Refining a minibinder against a DUF2620 domain-containing protein

The starting design was a 79-residue minibinder that set two helices and a loop against a largely helical face of a DUF2620 domain-containing protein from the Terrabacteria group. All structures and shifts in binding described here were computed, not measured.

Target sequence: MNETRSIRVVAAGVDAPTMARIAQDAGGGRVEAAALGDMQGARLVKKGQADYYIGTCWSGGGGALAAATAILGAKQVGIVGTPGMVVTEERVRTMVGEGRIAFGFAYEQTTTAIPLIIKEILAHRDAQEGRAGDR

Starting binder: SNKVNLEEFEPEELARFGKAFAEEYKENGEKGMINLVRELFGEFIAERLRENGVEAFLELVKNYKDPEDLKKAMIEFFQ

Predicted starting complex, target first:
Amino acid sequence: MNETRSIRVVAAGVDAPTMARIAQDAGGGRVEAAALGDMQGARLVKKGQADYYIGTCWSGGGGALAAATAILGAKQVGIVGTPGMVVTEERVRTMVGEGRIAFGFAYEQTTTAIPLIIKEILAHRDAQEGRAGDR
Amino acid sequence: SNKVNLEEFEPEELARFGKAFAEEYKENGEKGMINLVRELFGEFIAERLRENGVEAFLELVKNYKDPEDLKKAMIEFFQ
Repeated sequence: MNETRSIRVVAAGVDAPTMARIAQDAGGGRVEAAALGDMQGARLVKKGQADYYIGTCWSGGGGALAAATAILGAKQVGIVGTPGMVVTEERVRTMVGEGRIAFGFAYEQTTTAIPLIIKEILAHRDAQEGRAGDR
Repeated sequence: SNKVNLEEFEPEELARFGKAFAEEYKENGEKGMINLVRELFGEFIAERLRENGVEAFLELVKNYKDPEDLKKAMIEFFQ
């Protein structure tokens, strides 16, 4: 059942269409990604109509991060990178494991952060499906 | 569309936006704050902010008693 349902990701911020393409490509057919406005995207996630939100920040303002934080609440948001903080697989894994569903990073980190976020989201789903089936 | 309906937000959401706008002002000044408001709430509300005054809005955010009062005040401010 869950194997046939794509994970739905909303991309917002600077160059959101490219971000959505990167997320979808990284998903290998398991992720549907769309570029939406900051507020529209955050509201879809709040309503459960999208599963995750990725947003660029620090390239002209914090709109994507501000929208996600305001709509979803700070506990749902993870800053995986900034201009002064490199993105790491461990940080992404920790935040995904904590149940965070919105992720912020600098525009310059798009090609590094998005594939890591998608990888960890998919790994998290796979681990949950294994635990539910066996344990 | 460039018209956001503030009535559709929960009071707590608007309070968090108000704090984000105030923080943006501290970091990037009036121009930065107006740009963030434009990005999130659209051109109409950003122009209303500029017309009615950034300082008046900041005092509103600084002095609210609870989120519901702030929501009502923000809606009136941006009319």

From the binder's loop, Phe9 rested on target Met39, Arg43 and Ile71. Along its first helix, Glu13 formed salt bridges with target Arg43 and Lys46, Arg16 hydrogen-bonded to the target backbone at Thr69 and Ala70, and Phe17 covered target Met39, Ala67, Ala70 and Ile71. On its second helix, Glu39 lay near target Asp38, Leu40 met target Gly63, and Phe41 leaned on target Met39. Each round mutated the best design so far, called the baseline.

Round 1 tried E13Y/E39W, which, per the model, probably lowered affinity. Tyrosine removed the charge that paired binder Glu13 with target Arg43 and Lys46, while tryptophan put a bulky ring at the position facing target Asp38 and Gly63. The variant could not be placed reliably, so the lost salt bridges were only a plausible cause.

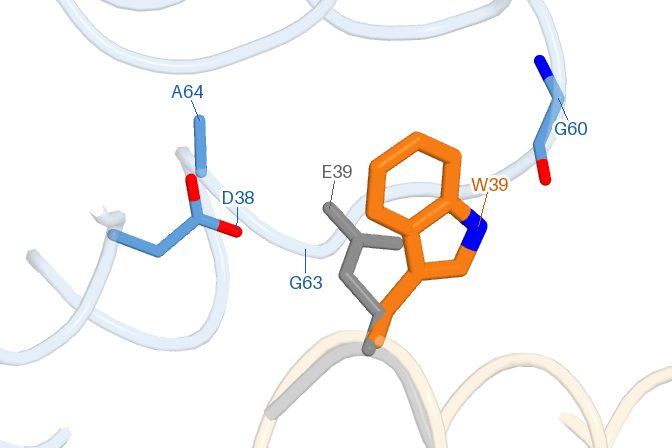
E39W overlaid on the baseline pose near target Asp38 and Gly63, with the old side chain gray, the new one orange and target residues blue. Throughout, dashed lines are the polar contacts of just the one model drawn; a bond that most other predictions lack is treated as absent in the text.

Were round 2's L36P/E39H adopted, the target would be expected to be held more weakly. Binder Leu36 had only grazed target Gly62 and Gly63, but it sat within the second helix, where proline would interrupt backbone hydrogen bonding. No dependable pose emerged, and the histidine's share could not be separated out.

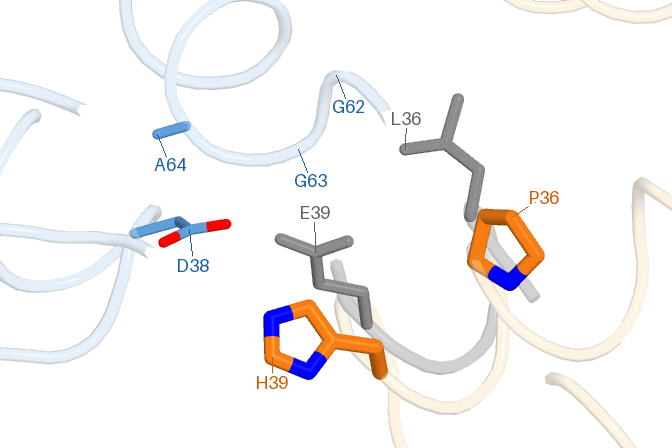
L36P and E39H overlaid on the baseline pose, with target Asp38, Gly62 and Gly63.

In round 3, the F9Y variant was predicted to be a weaker binder than the baseline. The mutation added just a hydroxyl to the loop ring lying against target Met39, Arg43 and Ile71. The variant's placement was uncertain, and the contacts did not explain the loss.

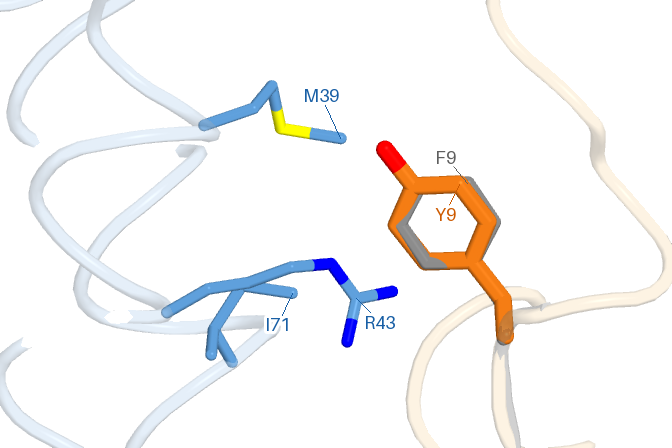
F9Y overlaid on the baseline pose, with target Met39, Arg43 and Ile71.

Round 4 set R16G/L40W against the baseline, and computed binding was weaker. Glycine removed the side chain that reached the backbone of target Thr69 and Ala70, and it also tends to destabilize helices. Tryptophan may have been too large for the space beside target Gly63. With no trustworthy pose, either could have been responsible.

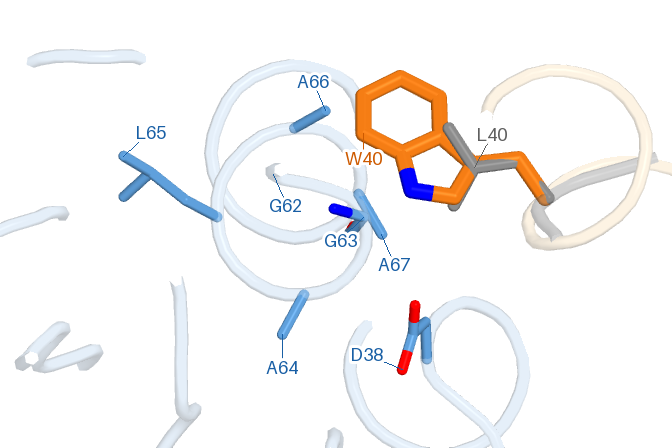
L40W overlaid on the baseline pose, with target Asp38, Gly63 and Ala67.

Round 5 altered the binder by E8R/E10K/E13M, and its modelled grip loosened. Binder Glu8 and Glu10, in the loop, had brushed target Arg43 and Lys46 respectively, and Glu13 had paired with both. Replacing these acids with basic and neutral residues plausibly turned attraction into repulsion, though no clear binding mode was found.

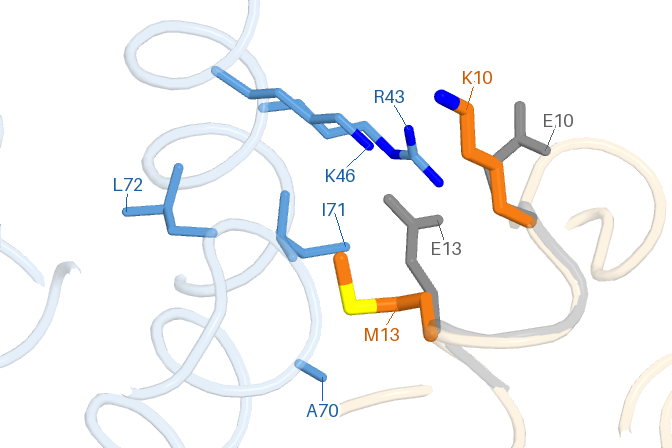
E13M and E10K overlaid on the baseline pose, with target Arg43, Lys46 and Ile71.

According to the model, E10T/F17Y in round 6 probably reduced affinity. Threonine removed an acid near target Lys46, and tyrosine brought a hydroxyl to the nonpolar patch of target Met39, Ala67, Ala70 and Ile71. Burying a hydroxyl without a partner is costly, but the pose was too uncertain to confirm that this happened.

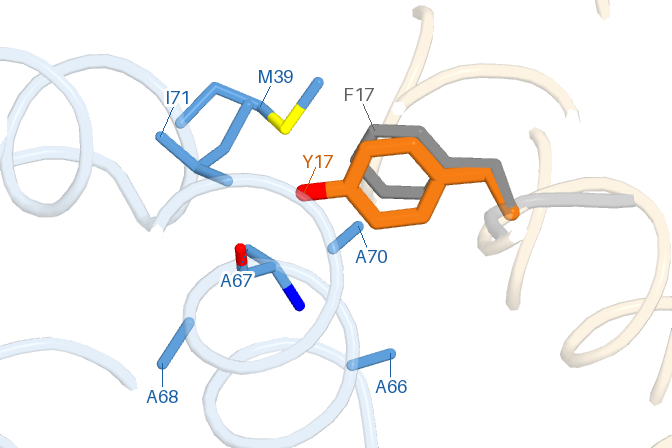
F17Y overlaid on the baseline pose, with target Met39, Ala67, Ala70 and Ile71.

Adopting E39I/L40N in round 7 would have left the target held more weakly, by prediction. Both original residues had rested on target Gly63. Isoleucine removed a negative charge near target Asp38 but offered it no partner, while asparagine made a nonpolar contact residue polar. The variant found no convincing position.

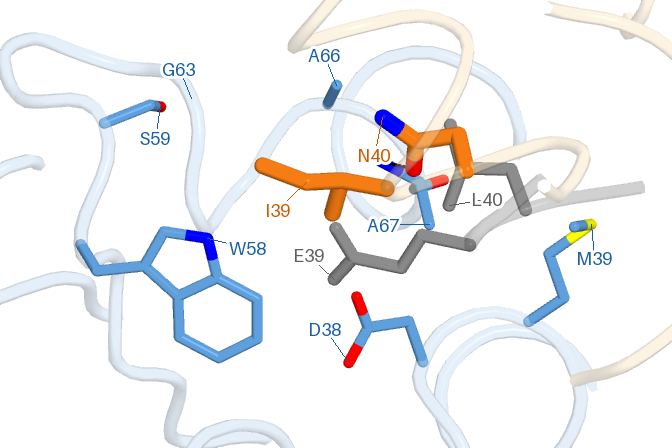
E39I and L40N, with target Asp38, Met39 and Gly63.

The L36V variant of round 8 was about the same as the baseline in predicted binding. Valine settled against target Gly62, which leucine had only skimmed, but binder Phe9 and Glu13 lost their contact with target Ile71. The gain and losses may have cancelled, and the mutation was not kept.

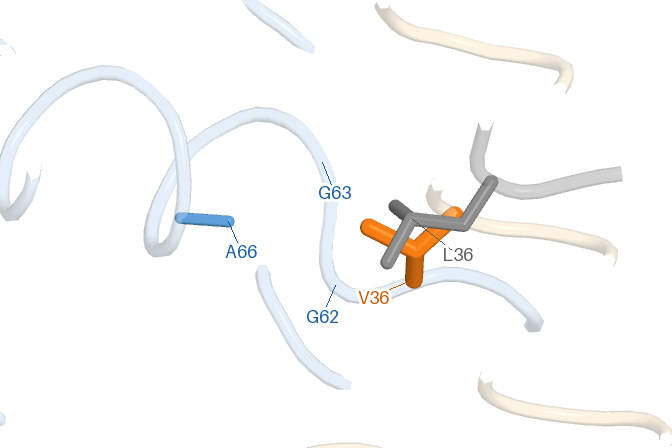
L36V, with target Gly62, Gly63 and Ala66.

Round 9 compared F17E with the baseline, and predicted binding came out weaker. The ring that had covered target Met39, Ala67, Ala70 and Ile71 gave way to a smaller, charged group, and no reliable pose remained. A carboxylate there would presumably have to shed water with nothing to offset its charge.

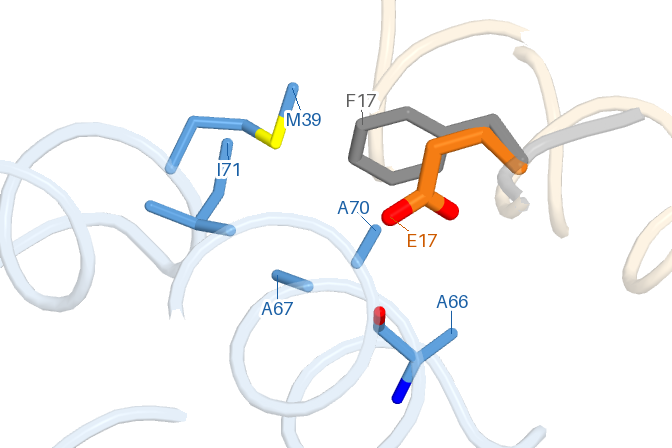
F17E overlaid on the baseline pose, with target Met39, Ala67, Ala70 and Ile71.

Round 10 changed the binder by E24Y/E39R, and its predicted grip tightened, making this the new baseline. Where binder Glu39 had faced a like charge, Arg39 formed a salt bridge with target Asp38 and a hydrogen bond to the backbone of target Thr56. On the first helix, Glu24 had made no lasting contact, whereas Tyr24 lay on target Gly62 and Gly63, whose lack of side chains lets a flat ring approach the backbone. Binder Leu36 took over from Leu40 against target Gly63, and binder Phe9 slipped off target Ile71. Either mutation, or both, could have supplied the gain.

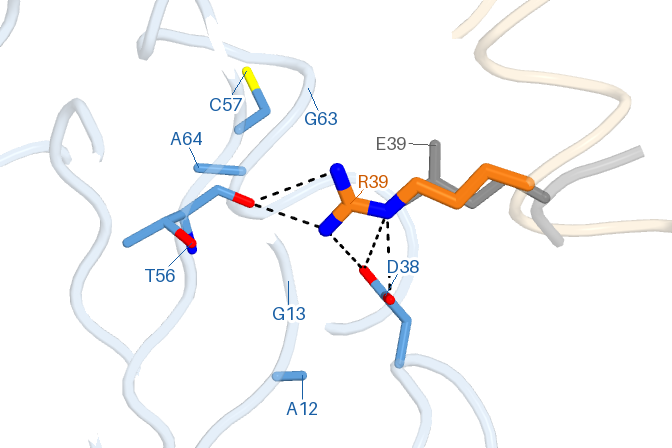
E39R, with target Asp38, Thr56 and Gly63.

In round 11, Y24V/R39Q probably lowered affinity, per the model. The short valine only grazed target Gly61, giving up the ring's contact with target Gly62 and Gly63. Glutamine still hydrogen-bonded to target Asp38 but could not form a salt bridge, and binder Leu40 replaced Leu36 against target Gly63. This suggested that the ring, the charge or both mattered.

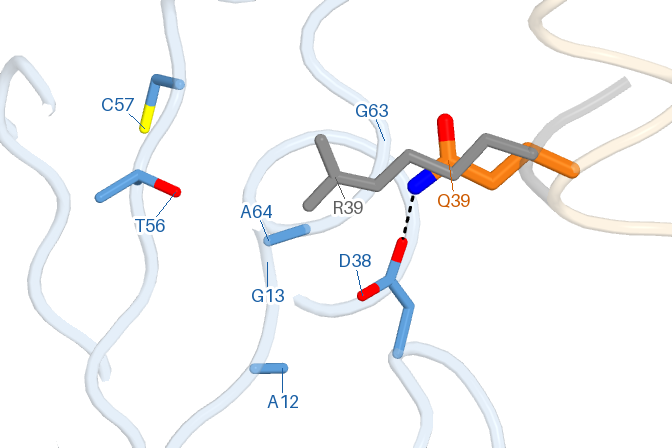
R39Q, with target Asp38, Thr56 and Gly63.

With A20I adopted in round 12, the target was expected to be held more tightly. Binder Ala20, on the first helix, had scarcely reached target Ala66, whereas isoleucine fitted against target Ala66, Thr69 and Ala70. The larger nonpolar side chain probably filled the space above these small residues. As the only mutation, it could take the credit, and it joined the baseline.

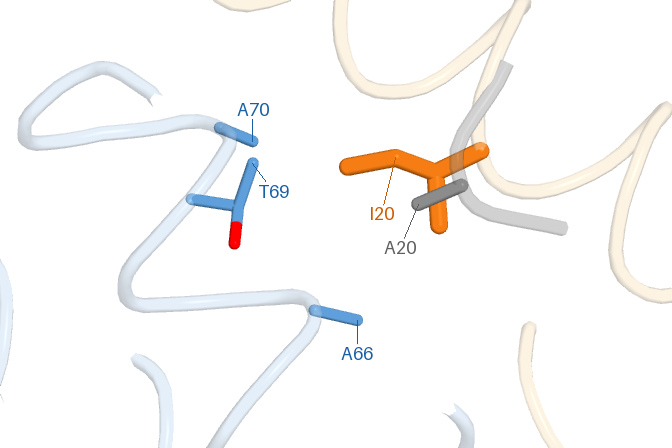
A20I, with target Ala66, Thr69 and Ala70.

Round 13's F17W/I20H variant was modelled as a far weaker binder than the baseline. Binder Phe17 and Ile20, a helical turn apart, had shared the surface around target Ala70. Tryptophan may have been too bulky there and histidine too polar, but no credible pose was available to distinguish these ideas.

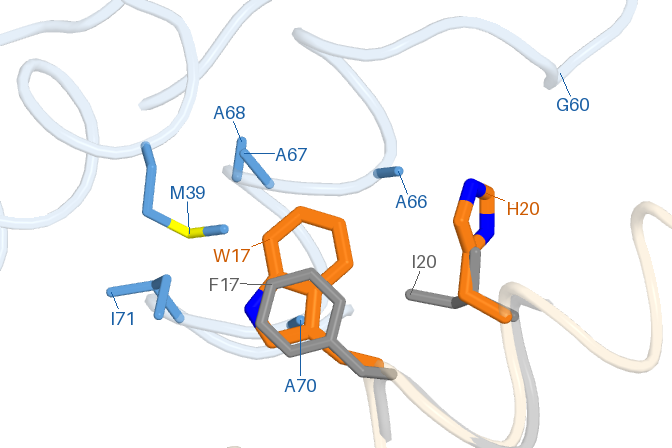
F17W and I20H overlaid on the baseline pose, with target Met39, Ala66, Ala70 and Ile71.

Against the baseline, F9Y/R16Q/E27P in round 14 was far weaker in computed binding. Binder Phe9 had touched target Met39 and Arg43, and binder Arg16 had hydrogen-bonded to the backbone of target Ala70, despite the like charge of target Lys46 nearby. Glutamine may have fallen short of that backbone. Binder Glu27 had no regular partner, but proline could have distorted the first helix. The pose was uncertain, and the cause stayed open.

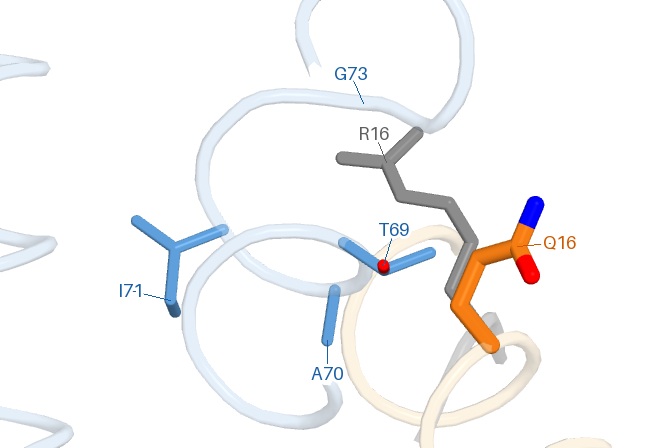
R16Q, with target Thr69, Ala70, Ile71 and Gly73.

Round 15 altered the binder by E13R, and its predicted grip loosened greatly. Binder Glu13 had paired with target Lys46 and rested on target Ile71. Reversing its charge probably replaced that salt bridge with repulsion, and the variant had no well-defined placement. Unlike the earlier mutations here, this one isolated the position.

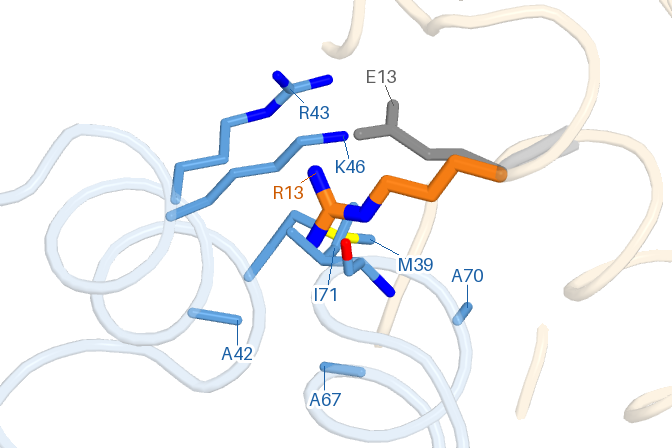
E13R overlaid on the baseline pose, with target Arg43, Lys46 and Ile71.

Per the model, K3D/F9Y/N28R in round 16 probably boosted affinity, and all three mutations entered the baseline. Binder Tyr9 kept the ring's contacts with target Met39 and Arg43 and regained target Ile71. Binder positions 3, in the loop, and 28, in the first helix, made no persistent contact before or after. Tyrosine thus gave the visible difference, but indirect effects of the other two could not be excluded. F9Y alone had hurt the starting design, so a mutation's value can evidently depend on the sequence around it.

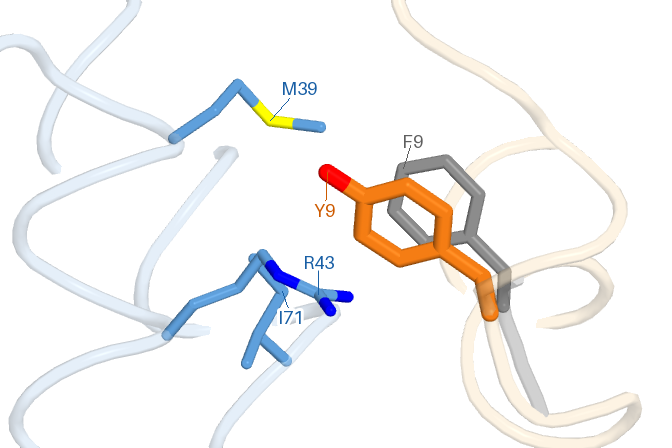
F9Y, with target Met39, Arg43 and Ile71.

Had Y9D/E13M been adopted in round 17, the target would have been held far more weakly, by prediction. Aspartate removed the ring lying on target Met39, Arg43 and Ile71, and methionine removed the charge paired with target Lys46. No stable placement was found, consistent with losing neighbouring anchors together.

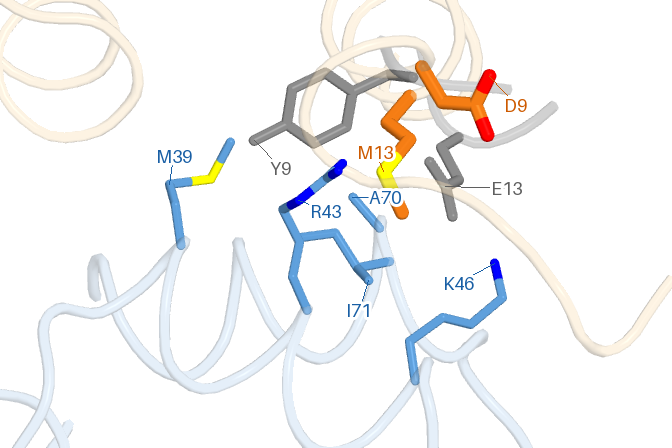
Y9D and E13M overlaid on the baseline pose, with target Met39, Arg43, Lys46 and Ile71.

In round 18, the E8M/I20M variant was predicted to be a far weaker binder than the baseline. Binder Met20 touched target Ala66, Thr69 and Ala70, as isoleucine had. The backbone of binder Met8 hydrogen-bonded to target Arg43, which Glu8 had only brushed, and binder Val4 gained contact with target Met39. These contacts did not explain the drop. Methionine's flexibility, or the loss of an acid near a basic patch, may have contributed.

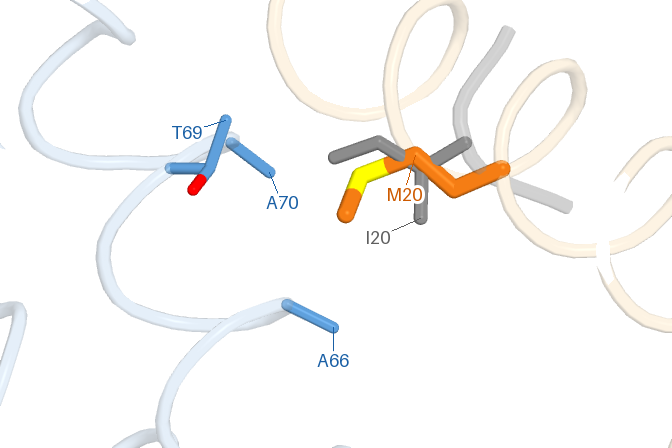
I20M, with target Ala66, Thr69 and Ala70.

The best design overall was the one from round 16. It carried K3D/F9Y/A20I/E24Y/N28R/E39R, had a confidently modelled interface, and was predicted to bind far better than the start.

Final binder: SNDVNLEEYEPEELARFGKIFAEYYKERGEKGMINLVRRLFGEFIAERLRENGVEAFLELVKNYKDPEDLKKAMIEFFQ

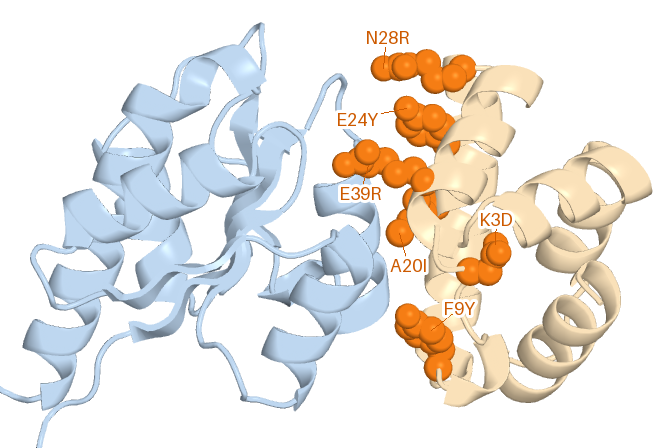
The whole final complex, with the target pale blue, the binder pale orange and side chains that differ from the start as orange spheres.

For this target, the predictions favored nonpolar cover with matching charges on either side. Binder Phe17 and Ile20 covered the patch formed by target Met39, Ala66, Ala67, Thr69, Ala70 and Ile71, while an aromatic ring at binder position 9, together with Leu40 and Phe41, closed around target Met39. On one side, binder position 13 called for an acid to meet target Lys46. On the other, arginine at binder position 39 paired with target Asp38, and it was favored together with tyrosine at position 24, although that ring was not among the final design's steady contacts. Binder Arg16 supplied a hydrogen bond to the backbone of target Ala70.

The predictions argued most directly against a positive charge at binder position 13 and an acid at position 17. Less certainly, because the mutations came in combination, they argued against proline within the helices, tryptophan at positions 17, 39 or 40, histidine or methionine in place of Ile20, and stripping the loop of its ring or of the acids facing target Arg43 and Lys46.